Substitutions in a minibinder against a Rhodococcus AbiEi family protein

Target sequence: MEEIIRRSEAIRRGLTPSEIRRLVRIGTWTRLSQGIYVPTASYERSDDRTRHAYRARAASANAVKESALSHVSAAVLHGLETWQLPLDAVHLTRNRTGGATRSTARVLHSSRFGEDEVVEIGGVRVLNVARTVVDLAATCRSSTLWSSATTRYATVW

Starting binder, 68 residues: DEEEEELSEEEREELERFKRKIAKSNPDGRKALKELERLLEEENWGESERGRIKRRAFFLLLAYLKNQ

Here is the predicted structure of the unmutated complex.
Amino acid sequence: MEEIIRRSEAIRRGLTPSEIRRLVRIGTWTRLSQGIYVPTASYERSDDRTRHAYRARAASANAVKESALSHVSAAVLHGLETWQLPLDAVHLTRNRTGGATRSTARVLHSSRFGEDEVVEIGGVRVLNVARTVVDLAATCRSSTLWSSATTRYATVW
Amino acid sequence: DEEEEELSEEEREELERFKRKIAKSNPDGRKALKELERLLEEENWGESERGRIKRRAFFLLLAYLKNQ
């Protein structure tokens, strides 16, 4: 499990605000979002999938309460293959209708979902596997990639 | 336009094989398949897109269950 460091927990365990600032300044810790850190060595040693999981957990920690990790970010948390889908942005879905809000680091989707479609993984809210696979299937744009992956996978199975 | 959206007989058979593999995998697989089919029926996609999305969704579910 990709463990993040919450500022509140670090302080509770005896670190001072000054020590936390120093760890970030000298590069021992990497800040992933407001008040959320990871040891830099752990983060940089990790593959793209694991780094995405760190970022997804950090984004979830500061997300609005009516959201859950979705799309490729939910797939990462469930251990689903991502088949070369982009991992540069974290995907969340807010439980309402409307359009998506996009930045380079985050995509916030709007879609209604029931609480029976949400699970907790390591303390974060994630859309369940069925909803995740539907979301990915509906949004994947590379039909050539899907066809190639399907052929290889069917052969193994 | 319509030709690109229609599944071939071979693709339909492949999809049915995926569904059977999912249903046999375990009780969690059967439950996940039922929920997936419900979601696919409730969403308002075009008929042709529905077939493509369904195939992709079953492929992803099967991949997940294989790694359990």
């Amino acid at each position: 499990m990709e463990e993040i460091i919450r500022r509140s927990e670090a302080i509770r365990r005896g670190l001072t605000p000054s020590e936390i600032r120093r760890l970030v300044r000298i590069g021992t810790w990497t800040r992933l979002s407001q008040g959320i850190y990871v040891p830099t060595a752990s983060y940089e040693r990790s593959d793209d999938r694991t780094r995405h999981a760190y970022r997804a957990r950090a984004a979830s920690a500061n997300a609005v309460k009516e959201s859950a990790l979705s799309h490729v970010s939910a797939a990462v948390l469930h251990g689903l293959e991502t088949w070369q889908l982009p991992l540069d942005a974290v995907h969340l879905t807010r439980n309402r209708t409307g359009g998506a809000t996009r930045s380079t680091a985050r995509v916030l989707h709007s879609s209604r979902f029931g609480e029976d479609e949400v699970v907790e993984i390591g303390g974060v809210r994630v859309l369940n596997v069925a909803r995740t696979v539907v979301d990915l299937a509906a949004t994947c744009r590379s039909s050539t990639l899907w066809s190639s992956a399907t052929t290889r996978y069917a052969t193994v199975w | 336009d319509e030709e690109e959206e229609e599944l071939s007989e071979e693709e339909r058979e492949e999809l049915e094989r995926f569904k059977r593999k999912i249903a046999k995998s375990n009780p969690d697989g059967r439950k996940a398949l039922k929920e997936l089919e419900r979601l696919l029926e409730e969403e308002n996609w075009g008929e042709s897109e529905r077939g493509r999305i369904k195939r992709r969704a079953f492929f992803l579910l099967l991949a997940y269950l294989k790694n359990q």

The target is a type IV toxin-antitoxin system AbiEi family antitoxin domain-containing protein from Rhodococcus, possibly just one domain of it. The site includes a nonpolar helical stretch (Ala130, Val133, Val134, Ala137, Ala138), the aromatics Trp83, Trp146, Tyr153 and Trp157, and an acidic edge at Asp116 and Glu117. The binder meets it mainly with helices 2 and 3.

All structures and binding outcomes here are computational predictions, not experimental measurements. Each mutant is compared with the template, the best design so far.

The first mutant is I53V. In helix 3 of the binder, Ile53 rests on the target's Ala137 and Ala138. One would expect this mutant to bind more weakly than the template. The model cannot place it reliably. Alanines offer only a low surface, and valine, one carbon shorter than isoleucine, may fall short of it.

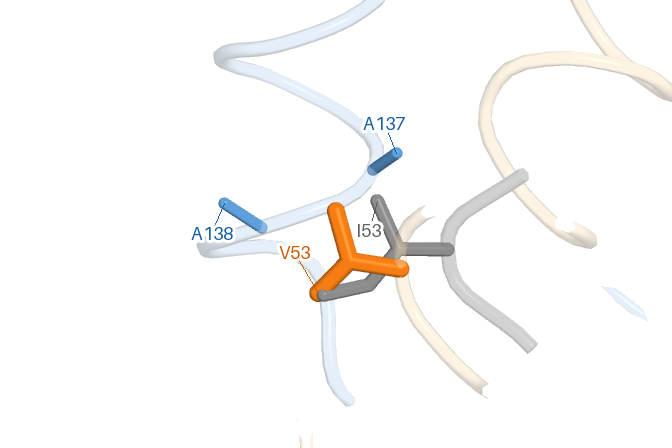
I53V beside Ala137 and Ala138, with the old side chain gray, the new one orange and target residues blue. The close-ups each come from a single predicted structure, whose polar contacts are dashed; the text goes by what most predictions agree on, which may be fewer bonds.

L40Y changes a helix 2 leucine that only grazes the target's Val134. According to the prediction, the mutant binds far worse than the template. No dependable binding mode emerges. So faint a contact hardly explains this; perhaps leucine's particular shape supports the binder's own helix packing.

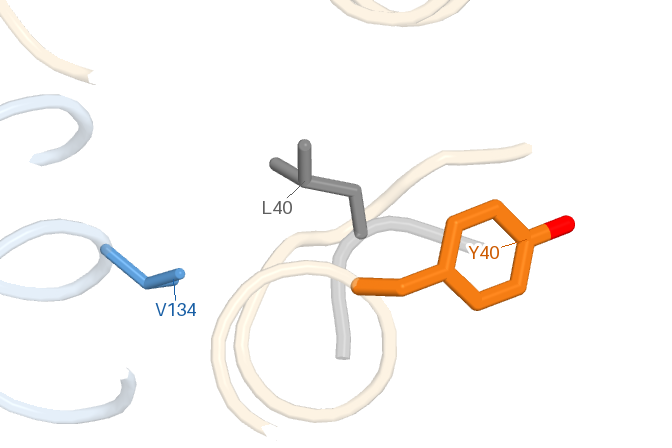
L40Y laid onto the earlier design's pose, near Val134.

A57L alters helix 3 where Ala57 lies against the target's Val133. If we introduce it, the model forecasts much looser binding. The docking becomes uncertain. An alanine in direct contact suggests a close approach between helices, which leucine's three extra carbons would probably obstruct.

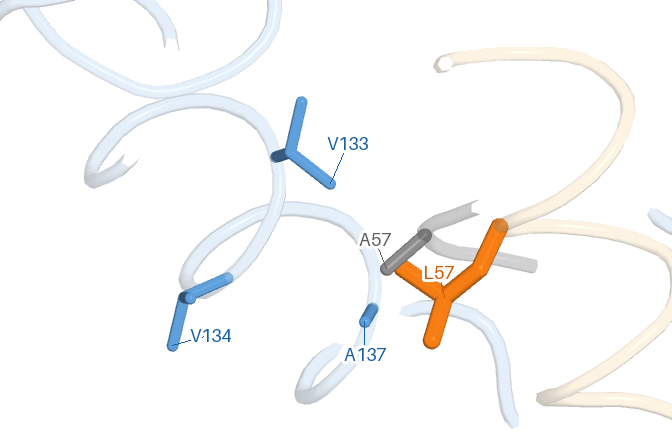
A57L with Val133, Val134 and Ala137.

E35A replaces Glu35 of helix 2, which touches the target's Ala130 and sits near the like charges of Asp116 and Glu117. I'd call it a heavy loser for predicted binding. The complex has no trustworthy arrangement. Alanine removes any repulsion, but it also removes most of the side chain, whose length or polarity may matter at this edge.

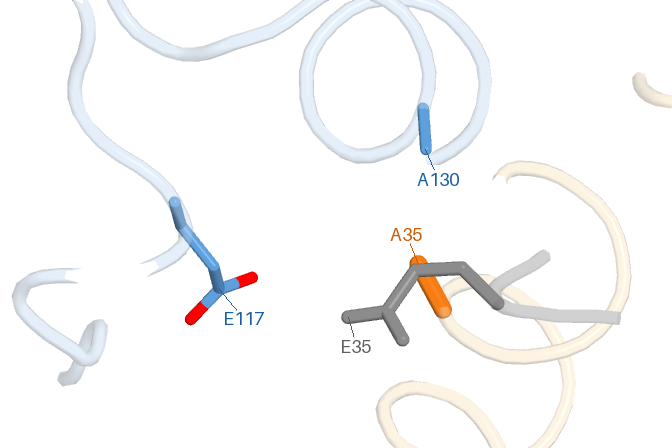
E35A with Glu117 and Ala130.

E14I is in helix 1, where Glu14 just brushes the target's Thr150. One would expect much weaker binding than the template's. The model finds no convincing placement, and the old contact does not explain why. Trading a soluble, helix-friendly residue for a branched, greasy one could disturb the binder itself.

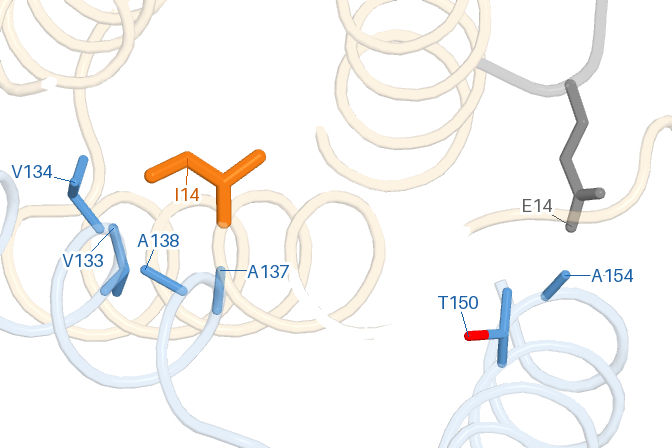
E14I laid onto the earlier design's pose, with target residues including Thr150 and Ala154.

R56Y replaces Arg56 of helix 3, which lies along the target's Ala137 and Trp146 and hydrogen bonds to the backbone of Cys140. According to the prediction, the mutant binds far worse. Its position on the target is unresolved. Arginine combines a flexible stem for packing with a tip that donates hydrogen bonds, and a rigid ring probably cannot do both jobs here.

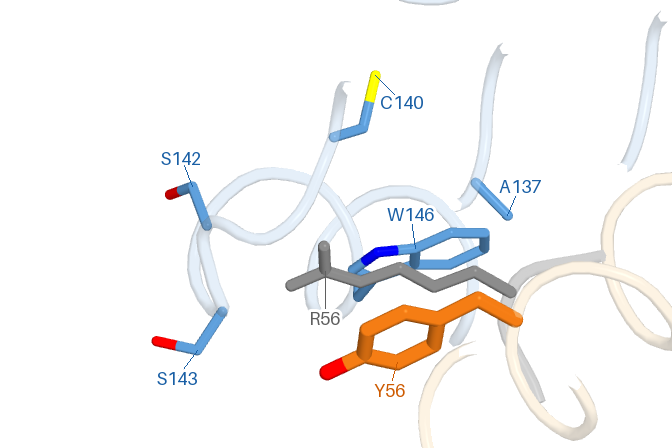
R56Y with Ala137, Cys140 and Trp146.

L36Y changes the helix 2 leucine seated on the target's Val133 and Val134. If we introduce it, computed binding becomes much looser. No reliable complex results. The two valines likely suit a compact aliphatic partner, with little room for a ring and its hydroxyl.

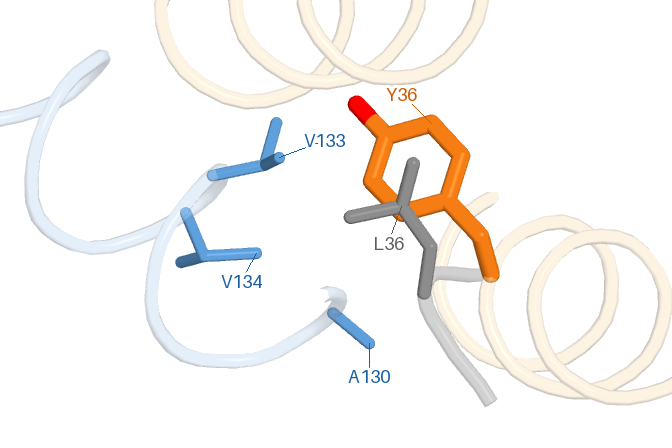
L36Y with Ala130, Val133 and Val134.

R55E reverses the charge of Arg55, a helix 3 residue with no lasting target contact. I'd call it a loser for predicted binding. Glu55 makes no lasting contact either, but binder Ala57 loses target Val133 and binder Tyr64 loses target His78. The effect seems indirect, possibly a shift of helix 3 as the binder's charge balance changes.

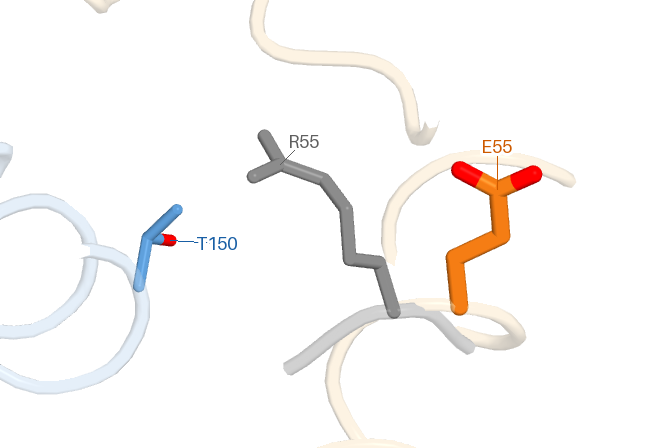
R55E near Thr150.

E35Q returns to the binder glutamate next to the target's Ala130, Asp116 and Glu117. One would expect this mutant to bind more tightly than the template. Gln35 makes only light contact with Asp116, Asn128 and Ala130. The likely gain is relief of repulsion while keeping the length and polarity that alanine lacks. E35Q becomes the template.

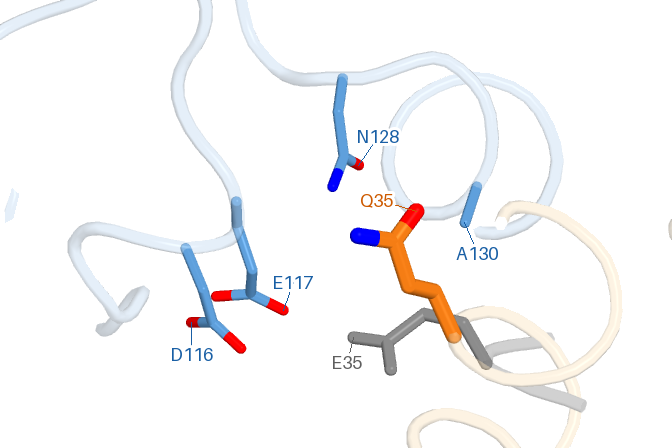
E35Q with Asp116, Glu117, Asn128 and Ala130.

A57W changes binder Ala57, which in the new template touches both Val133 and Val134 of the target. According to the prediction, binding is far worse. The model cannot settle on a placement. The bulky indole presumably holds helix 3 away from the valines.

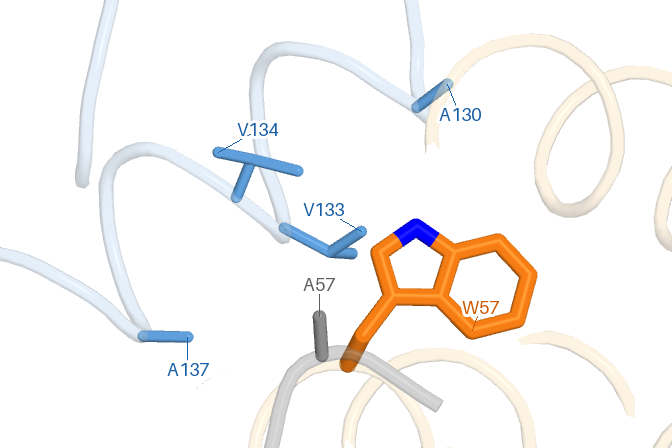
A57W laid onto the earlier design's pose, with Ala130, Val133, Val134 and Ala137.

R38Y replaces Arg38 of helix 2, which forms a salt bridge with the target's Asp116. If we introduce it, the model shows looser binding. Tyr38 has no persistent contact with the target. Losing the ion pair is the likely cost, consistent with an acidic edge that welcomes positive charge.

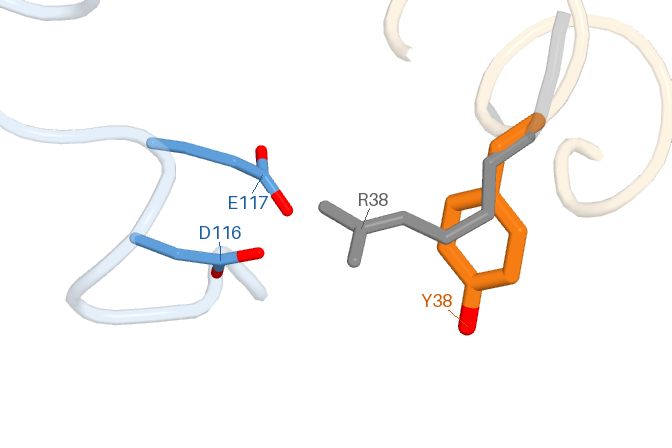
R38Y with Asp116 and Glu117.

A57L comes up again, now in the Gln35 template, where Ala57 sits on the target's Val133 and Val134. I'd call it a heavy loser for predicted binding here too. The docking is again uncertain. The change at position 35 apparently does nothing to relieve the crowding.

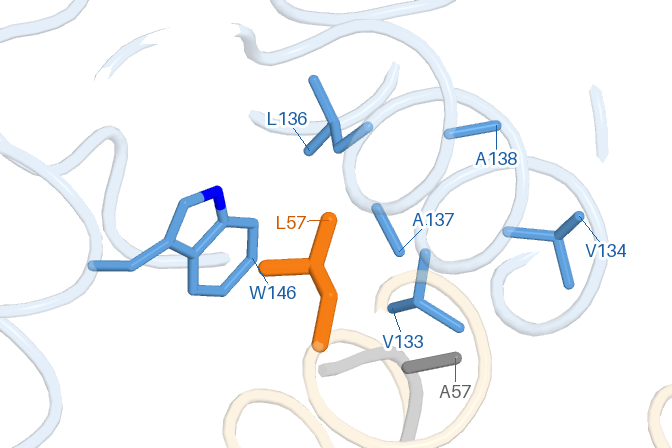
A57L laid onto the earlier design's pose, with target residues including Val133, Val134 and Ala137.

A63Y alters a helix 3 alanine that rests against the target's Tyr153. One would expect the mutant to bind about as tightly as the template. Tyr63 instead reaches the target's Glu81, Trp83 and Ala149. Binder Leu61 gains Val133, and binder Tyr64 packs against Glu81 and hydrogen bonds to its backbone while leaving Val129. The salt bridge from binder Glu43 to target Arg131 disappears. Gains and losses seem to cancel, and the template keeps Ala63.

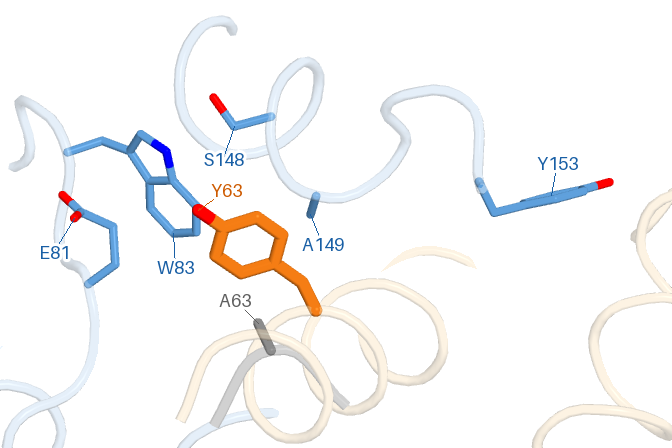
A63Y with Glu81, Trp83, Ala149 and Tyr153.

L40G removes the helix 2 side chain that skims the target's Val134. According to the prediction, the mutant binds far worse. It has no dependable pose. Glycine destabilizes helices and leaves a gap; together with the tyrosine result, this suggests that Leu40 has a structural role with a narrow size tolerance.

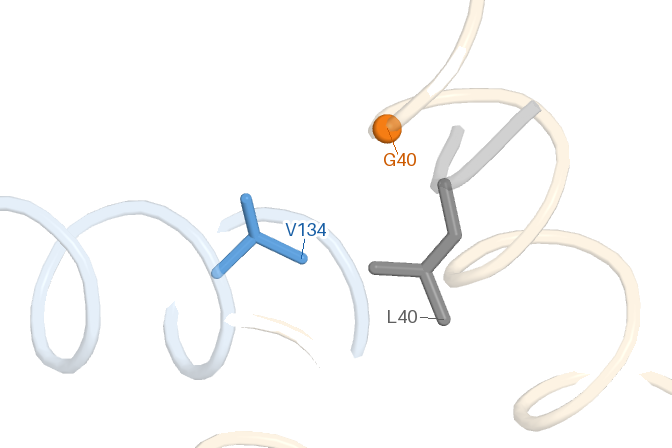
L40G near Val134.

I53Y revisits the binder isoleucine covering the target's Ala137 and Ala138. If we introduce it, modelled binding is much looser. Tyr53 keeps only a faint touch on Ala137, and binder Ala57 loses Val134. With both valine and tyrosine faring worse, this patch appears to need isoleucine's size and shape.

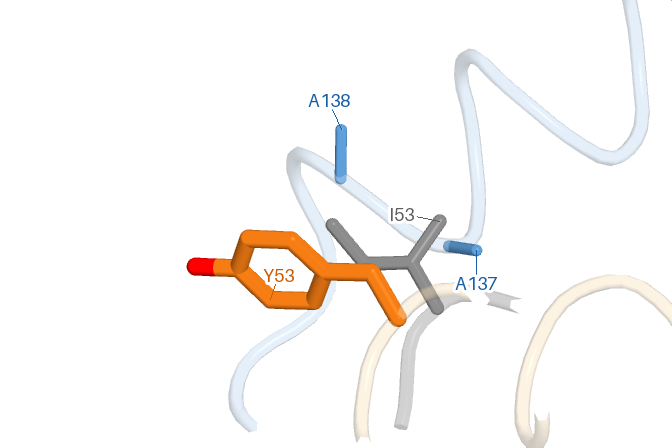
I53Y with Ala137 and Ala138.

A57K puts lysine where binder Ala57 meets the target's Val133 and Val134. I'd call it a large loss for predicted binding. No credible placement is found. Like leucine and tryptophan, lysine is probably too big, and it also brings a charge to a nonpolar surface.

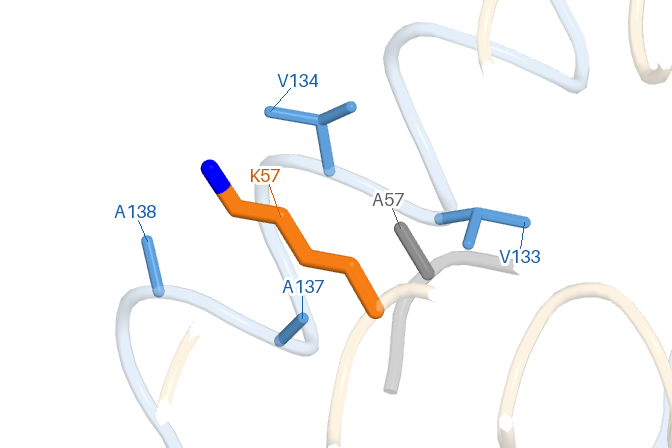
A57K with Val133, Val134, Ala137 and Ala138.

L36I swaps binder Leu36, which in this template touches only the target's Val133, for its isomer. One would expect the mutant to bind far more tightly. Ile36 spans Ala130, Val133 and Val134. Binder Gln35 settles onto Ala130, and binder Phe59 gains Trp83 and Trp157. In exchange, binder Leu39 leaves Ala130, Trp45 leaves Val134, and Glu43 loses its salt bridge to Arg131. Branching nearer the backbone probably fits the valine surface without tyrosine's bulk and lets the binder reseat. E35Q+L36I becomes the template.

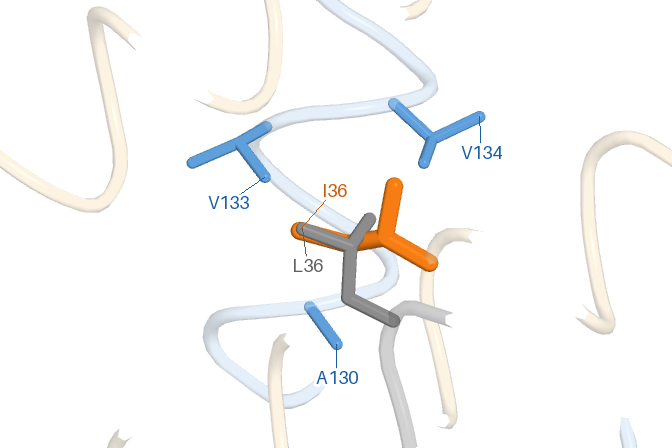
L36I with Ala130, Val133 and Val134.

K66R changes the lysine late in helix 3 that lies against the target's Trp157. According to the prediction, the mutant binds much as the template does. Arg66 keeps the same contact. Either long, positive side chain can presumably lie across the indole, and the template retains lysine.

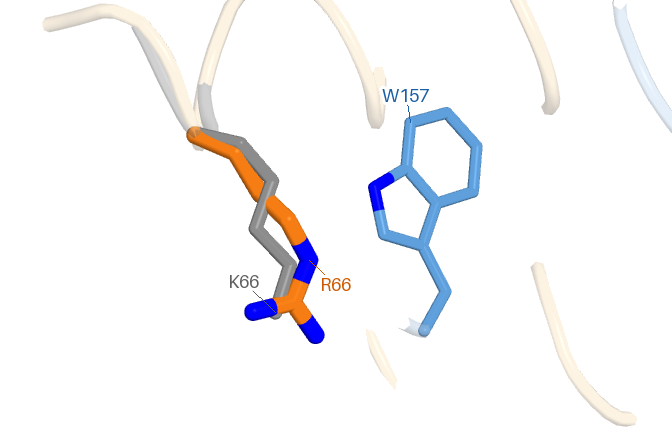
K66R with Trp157.

E2H sits in the binder's N-terminal loop, where Glu2 has no stable target contact. If we introduce it, predicted binding stays about level. His2 also stays clear of the target, which likely explains the indifference. The substitution is not carried forward.

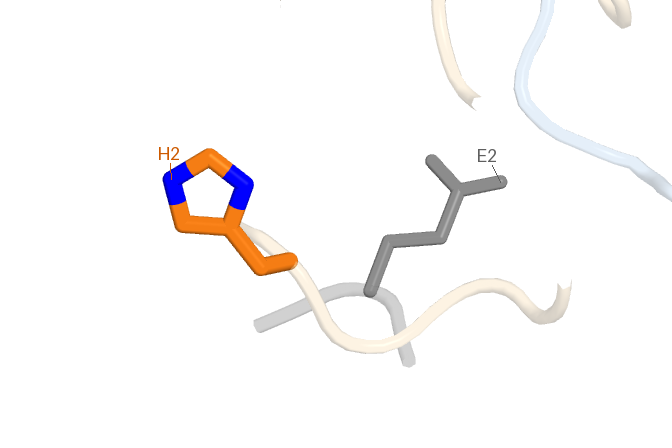
E2H with the old binder laid onto the new pose and no target residue close enough to draw.

The best design is E35Q+L36I. It is predicted to bind far better than the starting binder, with a confidently modelled interface.

Final sequence: DEEEEELSEEEREELERFKRKIAKSNPDGRKALKQIERLLEEENWGESERGRIKRRAFFLLLAYLKNQ

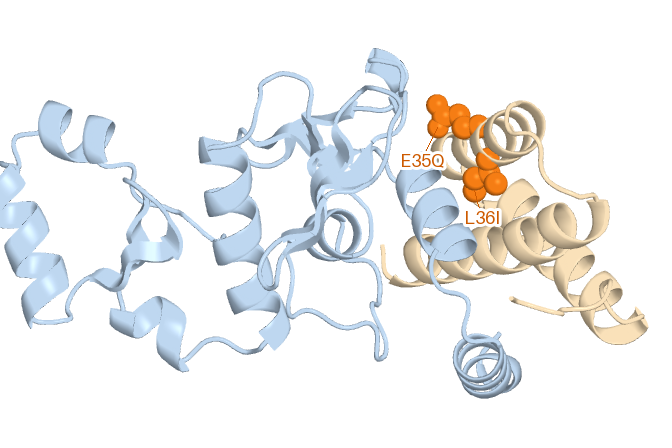
The whole final complex, target pale blue and binder pale orange, with the E35Q and L36I side chains as orange spheres.

The predictions favor a closely fitted nonpolar surface over the target's helix from Ala130 to Ala138. That means isoleucine at binder position 36 on Ala130, Val133 and Val134, isoleucine at 53 on Ala137 and Ala138, and a small alanine at 57 against the valines. Arginine is preferred over tyrosine at 56, beside Ala137 and Trp146. At the acidic edge, the model favors neutral, polar glutamine at 35 and positive arginine at 38.

Binder Phe59 and Leu60 carry much of the contact with the target's aromatics. Binder Leu39 and Trp45 add to the helical contact, Tyr64 covers His78, Leu80 and Val129, and Phe18 and Leu62 meet Trp157. None of these is varied here, so their importance is inferred from the structure alone. Position 63 tolerates alanine or tyrosine, and 66 lysine or arginine.

The predictions argue against enlarging position 57, placing tyrosine at 36 or 53, shortening 35 or 53, and leaving a negative charge facing Asp116 and Glu117. They also favor keeping binder Glu14, Leu40 and Arg55, where every substitution tried lowers computed binding despite little or no direct contact with the target.